# Designing an antibody Fv against a nucleotidyltransferase domain

The target is a nucleotidyltransferase domain-containing protein from Alphaproteobacteria.

Target sequence: MTISDADLSAMSATLVETIHPERIILFGSLARGTANEDSDIDLLVVVDEGFQERSRWRELLKIRKLLAPFPMPKDILLYSRDEVARWQHSANHIITHALREGRPLYERH

Starting Fv, numbered sequentially along each chain: VH: QVQLQESGPGLVKPSQTLSLTCSFSGFSEDILTEARGWIRQPSGKGLEWLAHIDGDNDKLYNPSLKSRLTISKDTSKNQVSLKITSVTAADTAVYFCAHLDFLSMAADYWGQGTLVTVSS VL: DIQMTQSTSSLSASVGDRVTITCRASQSVHNMLNWYQQKPGKAVKLLIYYSSNLHSGVPSRFSGSGSGTDYTLTISSLQQEDFATYFCQQTFSDVPTFGQGTKLEIK

A model of the two together, with the target as the first chain:
């Protein structure tokens, strides 16, 4: 199954409307332009607030429910702004890989 | 290499508290992408999710059992524990600890299980 | 809670057979469905996540498919080590629930 740029824009708009993220970054094979019909959608969703007062698991589930109408398999990373800042320079961390190879679908000013 | 090992009492009397411990080893250093939890299976029956706890100390419980369950972790020992209060024969089961992965939202690794029998 | 039904509790097959195990959800779970393999006294193994993704190390003879409420696990050519009980699990709701299992036995 192949995803279009229109699909990516619709997914981004859906998340922005409800989750109000700081950033949404596409990474993996779709961002590299090497995707095939078996490729997953790889998204890094960056939010303002950490997970001291709310569940990361439940917020991930909420995001997956919002994106359920898009049938492609999805790998979704959910981190706060502070967590990204803390880990973005770590060697071989998934955040570092997503930031290095990814392209933004959405960034808040 | 990842390993999960349950430890439990084997036999518990009705009305007592059942305590279980699971040791985890070989898992990644980024605990923000995982949770650790408990699933049980009564004899000849299906699997039932009980609880899990993540790296932010967020605790999620099966609502049907929530008043009797307590999950906790000891980060220094890489251990997760479950307590079930006021046990009855219905709590007799094999208890599994599991590692839950946020990317797959699945229990991607399980222990081999420990049988707990509730009997007089 | 979302109920998961595996209508077949036991299935007999021979080595080399193509086997299909079904799972039905009481409401749409939008491909948020996993498959597990259980053998007595052994750790349960994750086979499939998100309806069709093979977990690392799982042989390619295993495949998953489906959508909405109806999902299947297929073993394309049954091997001796595949005789086990297979469970589906939905993760769409806050309370992840399992099917009751399908036991795959030697004919």
């Amino acid at each position: 199954m192949t995803i279009s740029d229109a699909d990516l824009s619709a997914m981004s708009a859906t998340l922005v409307e409800t989750i109000h993220p700081e950033r949404i970054i596409l990474f993996g094979s779709l961002a590299r332009g090497t995707a095939n019909e078996d490729s997953d959608i790889d998204l890094l969703v960056v939010v303002d607030e950490g997970f001291q007062e709310r569940s990361r698991w439940r917020e991930l589930l909420k995001i997956r429910k919002l994106l359920a109408p898009f049938p492609m398999p999805k790998d979704i990373l959910l981190y706060s702004r502070d967590e990204v800042a803390r880990w973005q320079h770590s060697a071989n961390h998934i955040i570092t890989h997503a930031l290095r190879e990814g392209r933004p679908l959405y960034e808040r000013h | 290499q990842v390993q999960l090992q349950e430890s439990g009492p084997g036999l518990v009397k009705p009305s007592q508290t059942l305590s279980l411990t699971c040791s985890f080893s070989g898992f990644s250093e980024d605990i923000l992408t995982e949770a650790r939890g408990w699933i049980r299976q009564p004899s000849g029956k299906g699997l039932e999710w009980l609880a899990h706890i993540d790296g932010d100390n967020d605790k999620l419980y099966n609502p049907s059992l929530k008043s009797r369950l307590t999950i906790s972790k000891d980060t220094s020992k890489n251990q997760v524990s479950l307590k079930i209060t006021s046990v009855t024969a219905a709590d007799t089961a094999v208890y599994f600890c599991a590692h839950l992965d946020f990317l797959s939202m699945a229990a991607d690794y399980w222990g081999q299980g420990t049988l707990v029998t509730v009997s007089s | 809670d979302i109920q998961m039904t595996q209508s077949t509790s036991s299935l007999s097959a021979s080595v080399g057979d193509r086997v299909t195990i079904t799972c039905r959800a009481s409401q749409s779970v939008h491909n948020m469905l996993n498959w597990y393999q259980q053998k007595p006294g052994k750790a349960v193994k994750l086979l499939i996540y998100y309806s069709s993704n093979l977990h690392s190390g799982v042989p390619s003879r295993f495949s998953g498919s489906g959508s909405g409420t109806d999902y299947t696990l297929t073993i394309s050519s049954l091997q001796q080590e595949d005789f086990a009980t297979y469970f589906c699990q939905q993760t769409f709701s806050d309370v992840p629930t399992f099917g009751q299992g399908t036991k795959l036995e030697i004919k």

The structures and outcomes here are computed rather than measured, so every binding effect is a prediction.

1. Suppose someone swaps in heavy p.Asp30Tyr, heavy p.Met105Asn and light p.Tyr50Phe. Is that an upgrade? No, it is a large predicted downgrade, and the starting design remains the baseline. Originally, heavy Asp30 hydrogen-bonds to target His93, heavy Met105 rests against target Trp57, Leu61 and Arg64, and light Tyr50 makes only glancing contact. The candidate cannot be placed reliably, so losing methionine's nonpolar packing is only a possible cause.

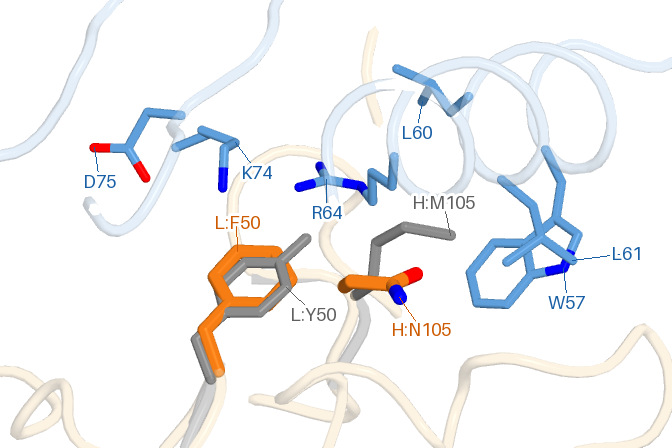
Heavy p.Met105Asn and light p.Tyr50Phe, with old side chains gray, new ones orange and target residues, including Trp57, Leu61 and Arg64, blue. Only one of the repeated predictions is pictured each time, with dashes for its possible hydrogen bonds; only those that persist from model to model count as bonds in the text.

2. Following heavy p.Leu32Arg, how does the binder compare with the baseline? It is predicted to bind comparably and is not kept. Packing against target Glu83 disappears, but the backbone hydrogen bond to target Arg56 survives, which may explain the tolerance.

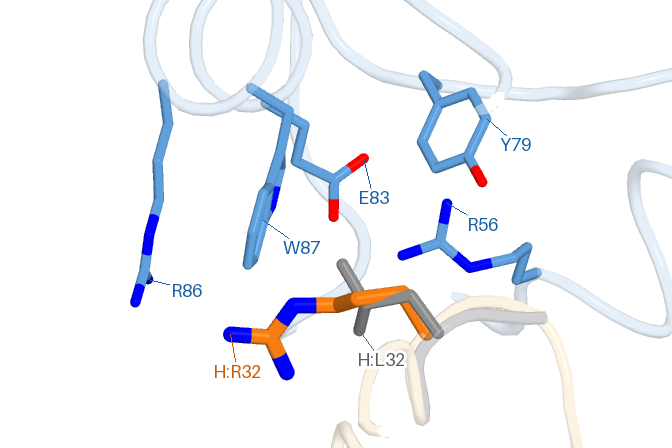
Heavy p.Leu32Arg beside target Arg56, Tyr79 and Glu83.

3. Suppose light p.Phe92Tyr is introduced. What happens to binding? Little change is predicted, and phenylalanine stays. Either residue packs against target Lys65 and hydrogen-bonds to it through the binder's backbone, so the added hydroxyl seems to contribute little.

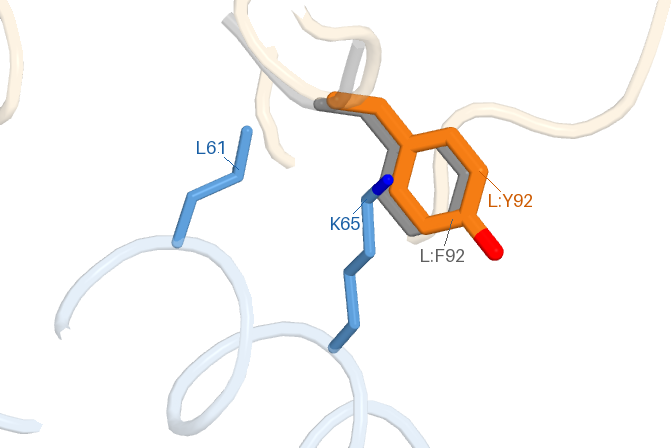
Light p.Phe92Tyr beside target Leu61 and Lys65.

4. What does heavy p.Phe102Ile mean for target engagement? Predicted engagement is far weaker, so the baseline stands. Phenylalanine spans target Arg56, Trp57 and Leu60, whereas isoleucine misses Arg56. Contacts also shift elsewhere: light Phe92 loses its backbone bond to target Lys65, while light Asp94 gains a salt bridge there. A broad, flat ring probably fits between arginine and tryptophan better than a branched chain.

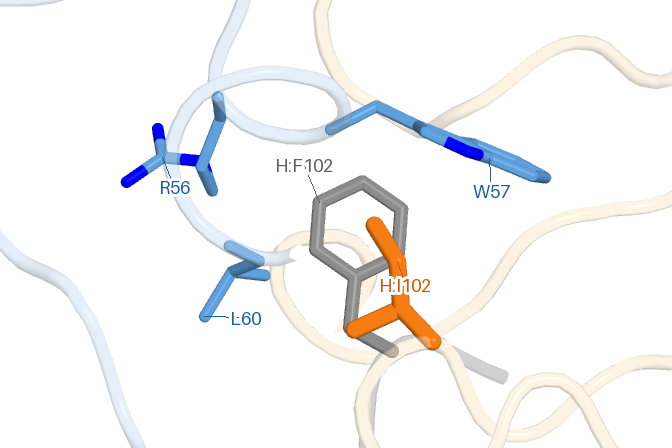
Heavy p.Phe102Ile among target Arg56, Trp57 and Leu60.

5. Does heavy p.Thr33His leave affinity unchanged? No, predicted affinity increases, and this candidate becomes the baseline. Threonine merely grazes target Tyr79. Histidine packs against target Arg56, Leu77, Leu78 and Tyr79 and hydrogen-bonds to the backbone of Leu78. Its larger, polar ring appears to fill a gap and pair with the target strand.

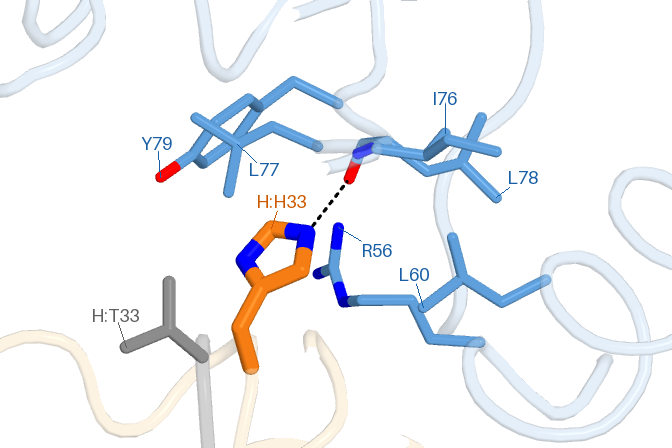
Heavy p.Thr33His beside target Arg56, Leu77, Leu78 and Tyr79.

6. Might heavy p.Leu100Arg make this a weaker binder? Yes, it is predicted to be weaker and is dropped. Both side chains touch target Trp57, but heavy His33 loses its packing against target Leu78, and light Tyr50 its hydrogen bond to target Arg64. Accommodating a long, charged side chain may disturb the surrounding fit.

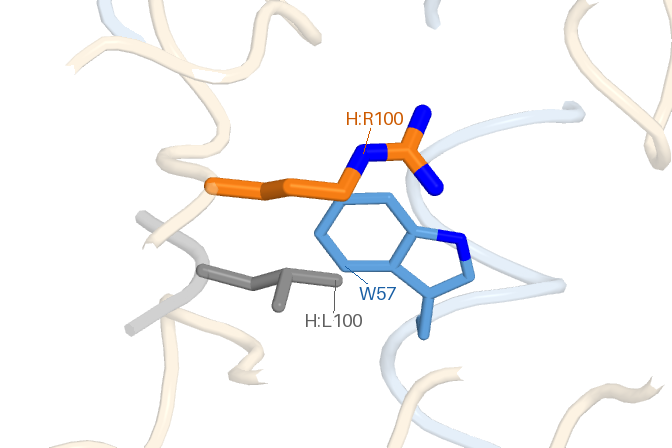
Heavy p.Leu100Arg beside target Trp57.

7. Suppose heavy p.Asp56Lys, light p.Tyr50Gln and light p.Asp94Trp go in together. Is that an upgrade? No, a large downgrade is predicted, and none is kept. In the baseline, heavy Asp56 and light Asp94 form salt bridges with target Arg56 and Lys65, respectively, while light Tyr50 bonds to target Arg64. Removing acids that face a basic surface plausibly hurts, but there is no dependable model of this complex, and no replacement can be singled out.

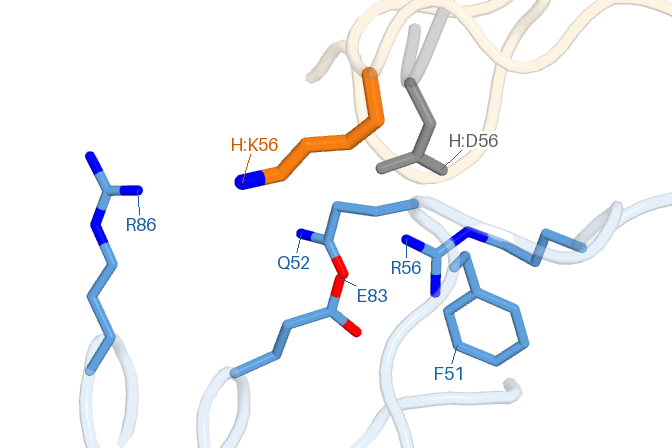
Heavy p.Asp56Lys near target Phe51, Arg56 and Glu83.

8. After heavy p.Leu60Ser, how does binding compare with the baseline? It is predicted to be worse, so leucine stays. Leucine covers target Ser55, Trp57 and Arg58, while serine only brushes Arg58. Heavy Phe102 also loses its packing against target Arg56. Serine is probably too small and polar to cover this patch.

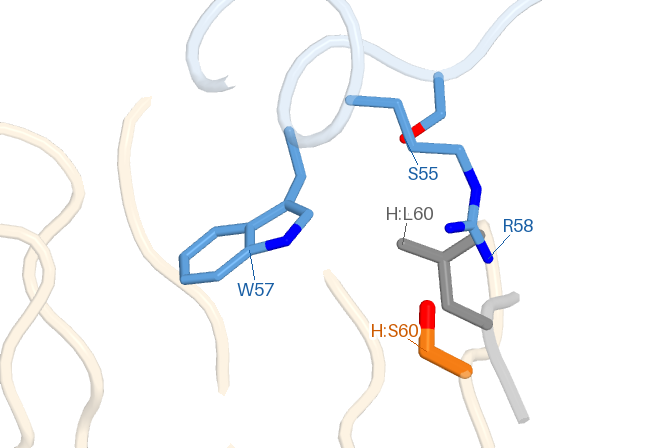
Heavy p.Leu60Ser beside target Ser55, Trp57 and Arg58.

9. If heavy p.Leu103Phe is introduced, what happens to binding? It is expected to weaken, and the candidate is set aside. Phenylalanine keeps contact with target Asp75 and trades Leu77 for Lys74, but the backbone hydrogen bond to target Arg64 is lost, as is that from heavy Leu32 to target Arg56. The bulky ring may push the loops out of position.

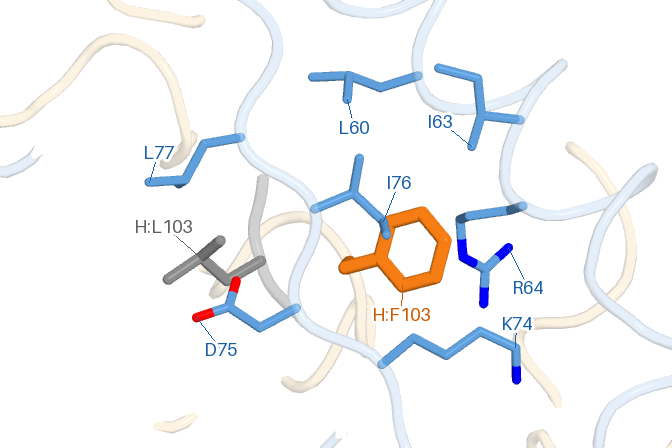
Heavy p.Leu103Phe near target Arg64, Lys74, Asp75 and Leu77.

10. What consequence does heavy p.Asp54Glu have for engagement? Stronger engagement is predicted, making this the baseline. Aspartate scarcely reaches target Arg56, whereas glutamate hydrogen-bonds to that residue's backbone and both bonds to and packs against target Ser55. The extra methylene apparently brings the same charge within bonding distance.

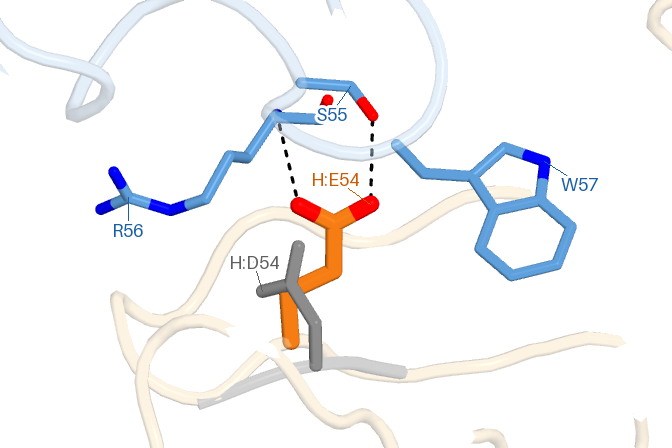
Heavy p.Asp54Glu beside target Ser55, Arg56 and Trp57.

11. Do heavy p.Asp58Val, heavy p.Leu103Lys and light p.His30Leu leave affinity as it is? No, computed affinity rises, and all three enter the baseline. Heavy Val58 adds packing against target Arg54 while still touching Ser55. Heavy Lys103 gives up target Leu77 but, unlike phenylalanine, preserves the backbone bond to target Arg64. Light Leu30 meets target Ala68 just as histidine does. Their separate contributions are unknown.

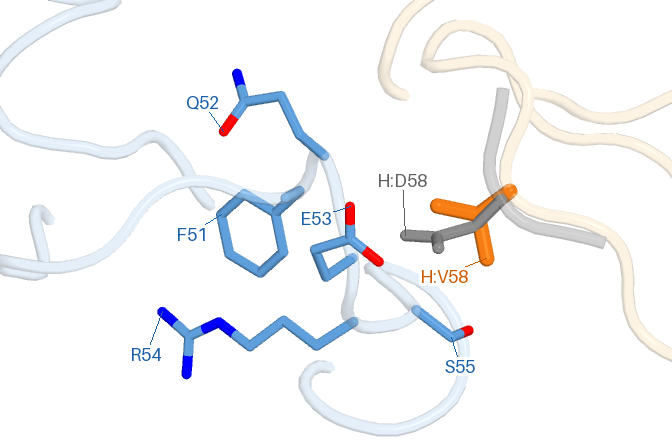
Heavy p.Asp58Val beside target Arg54 and Ser55.

12. Could light p.Tyr50Gln alone make the binder weaker? It is predicted to be equivalent, and tyrosine stays. Glutamine loses the ring's packing against target Arg64 but maintains the hydrogen bond. Heavy Met105 gains packing against that arginine, perhaps compensating.

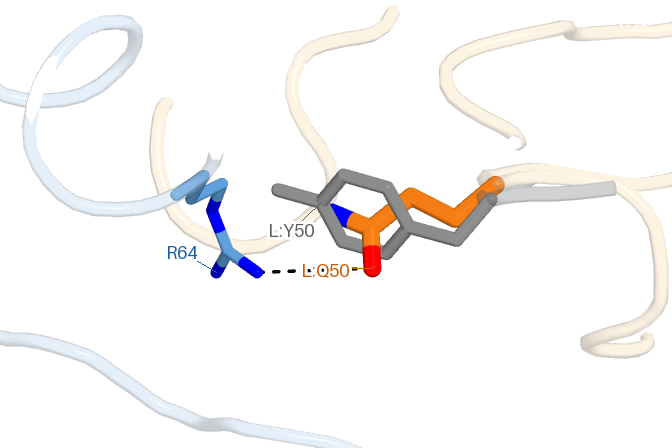
Light p.Tyr50Gln beside target Arg64.

13. Suppose someone combines heavy p.Glu54Ile, heavy p.Val58Ala and light p.Met32Leu. Is that an upgrade? No, the modelled downgrade is large, and the baseline holds. Heavy Ile54 lacks glutamate's hydrogen bonds to target Ser55 and Arg56, and heavy Ala58 makes no lasting contact. Light Leu32 retains target Lys65 but loses Leu61 and Arg64. Any of these losses may matter, despite a new salt bridge from heavy Lys103 to target Asp40.

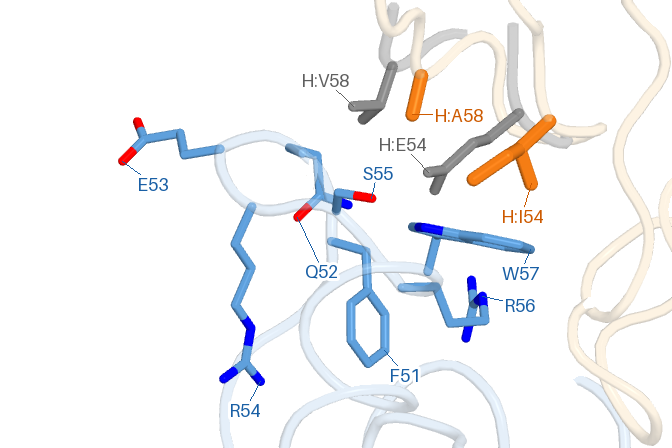
Heavy p.Glu54Ile and p.Val58Ala near target Arg54, Ser55, Arg56 and Trp57.

14. Following heavy p.Glu54Arg, how does the binder compare with the baseline? It is predicted to bind far worse, so glutamate stays. No trustworthy arrangement emerges to show new contacts. Arginine presumably cannot reproduce glutamate's bonds to target Ser55 and Arg56, and it brings positive charge to an arginine-rich stretch.

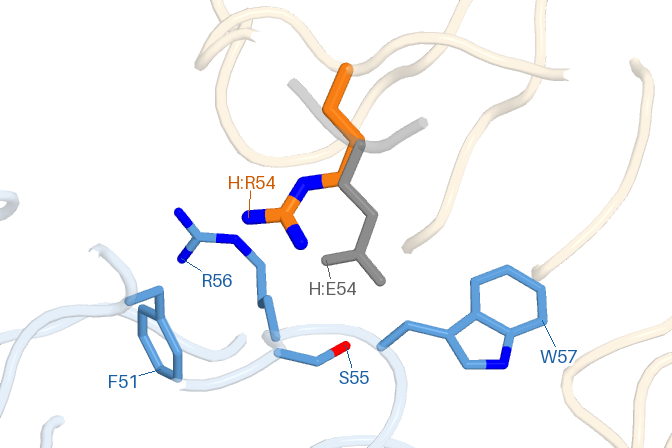
Heavy p.Glu54Arg near target Ser55, Arg56 and Trp57.

15. Suppose light p.His55Tyr is introduced. What becomes of binding? Little change is expected, and the replacement is not adopted. Neither side chain touches the target consistently, which probably explains the result.

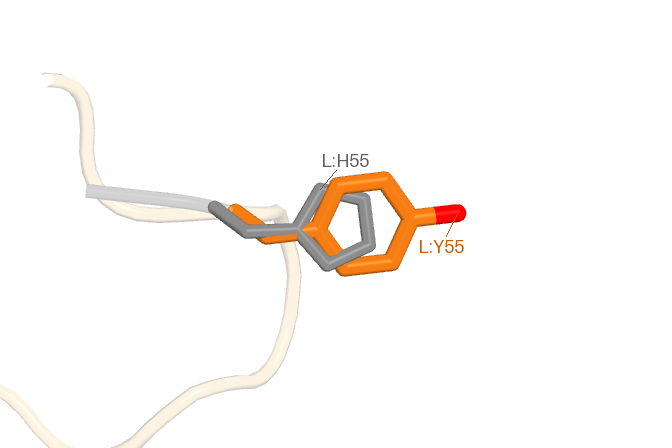
Light p.His55Tyr, with no target residue close enough to draw.

16. How does heavy p.Leu32Thr affect engagement? Predicted engagement is about the same, so leucine remains. Threonine keeps the backbone bond to target Arg56 but stops packing against it. It also gains a hydrogen bond to target Tyr79 as heavy Asp30 loses its own, suggesting an even trade.

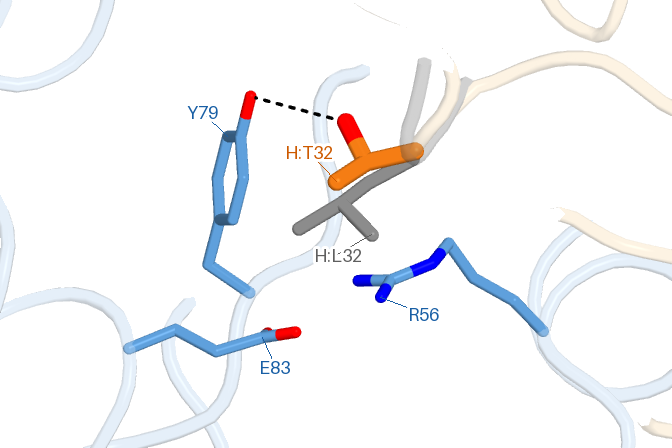
Heavy p.Leu32Thr beside target Arg56, Tyr79 and Glu83.

17. Does heavy p.Leu60Ile leave affinity intact? Yes, predicted affinity is intact, and the baseline is unchanged. Both isomers lie against target Ser55 and Arg58. Alongside the serine result, this suggests that nonpolar bulk matters more here than branching.

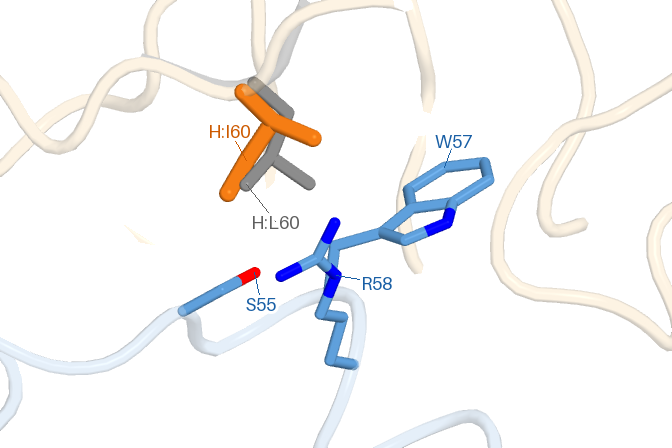
Heavy p.Leu60Ile beside target Ser55, Trp57 and Arg58.

The best design overall is candidate 11, which is predicted to bind far better than the start. It carries heavy p.Thr33His, p.Asp54Glu, p.Asp58Val and p.Leu103Lys, plus light p.His30Leu.

Final sequence: VH: QVQLQESGPGLVKPSQTLSLTCSFSGFSEDILHEARGWIRQPSGKGLEWLAHIEGDNVKLYNPSLKSRLTISKDTSKNQVSLKITSVTAADTAVYFCAHLDFKSMAADYWGQGTLVTVSS VL: DIQMTQSTSSLSASVGDRVTITCRASQSVLNMLNWYQQKPGKAVKLLIYYSSNLHSGVPSRFSGSGSGTDYTLTISSLQQEDFATYFCQQTFSDVPTFGQGTKLEIK

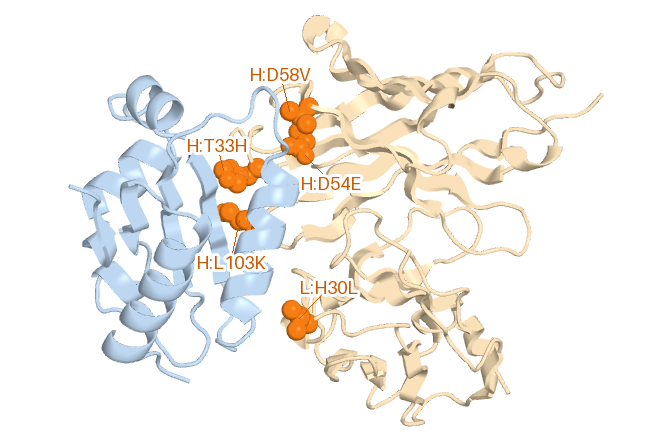
The final complex, with the target pale blue, the binder pale orange and side chains that differ from the start as orange spheres.

The predictions favor a binder that surrounds target Ser55, Arg56 and Trp57 while reaching the Leu77–Tyr79 strand and the helix bearing Arg64 and Lys65. On the heavy chain, that means histidine's polar ring at 33, glutamate's reach and charge at 54, an aromatic ring at 102, and nonpolar bulk at 60. Heavy 32 and light 92 tolerate the tested side chains, all of which preserve their backbone hydrogen bonds, and heavy 103 appears to need its backbone bond too. Heavy Asp56, Val58, Lys103 and Met105 and light Leu30, Met32 and Asp94 are favored only on the evidence of combined replacements.

The predictions disfavor arginine at heavy 54 or 100, serine at heavy 60, isoleucine at heavy 102 and phenylalanine at heavy 103. They also suggest caution in removing acids that bond to this target's basic surface.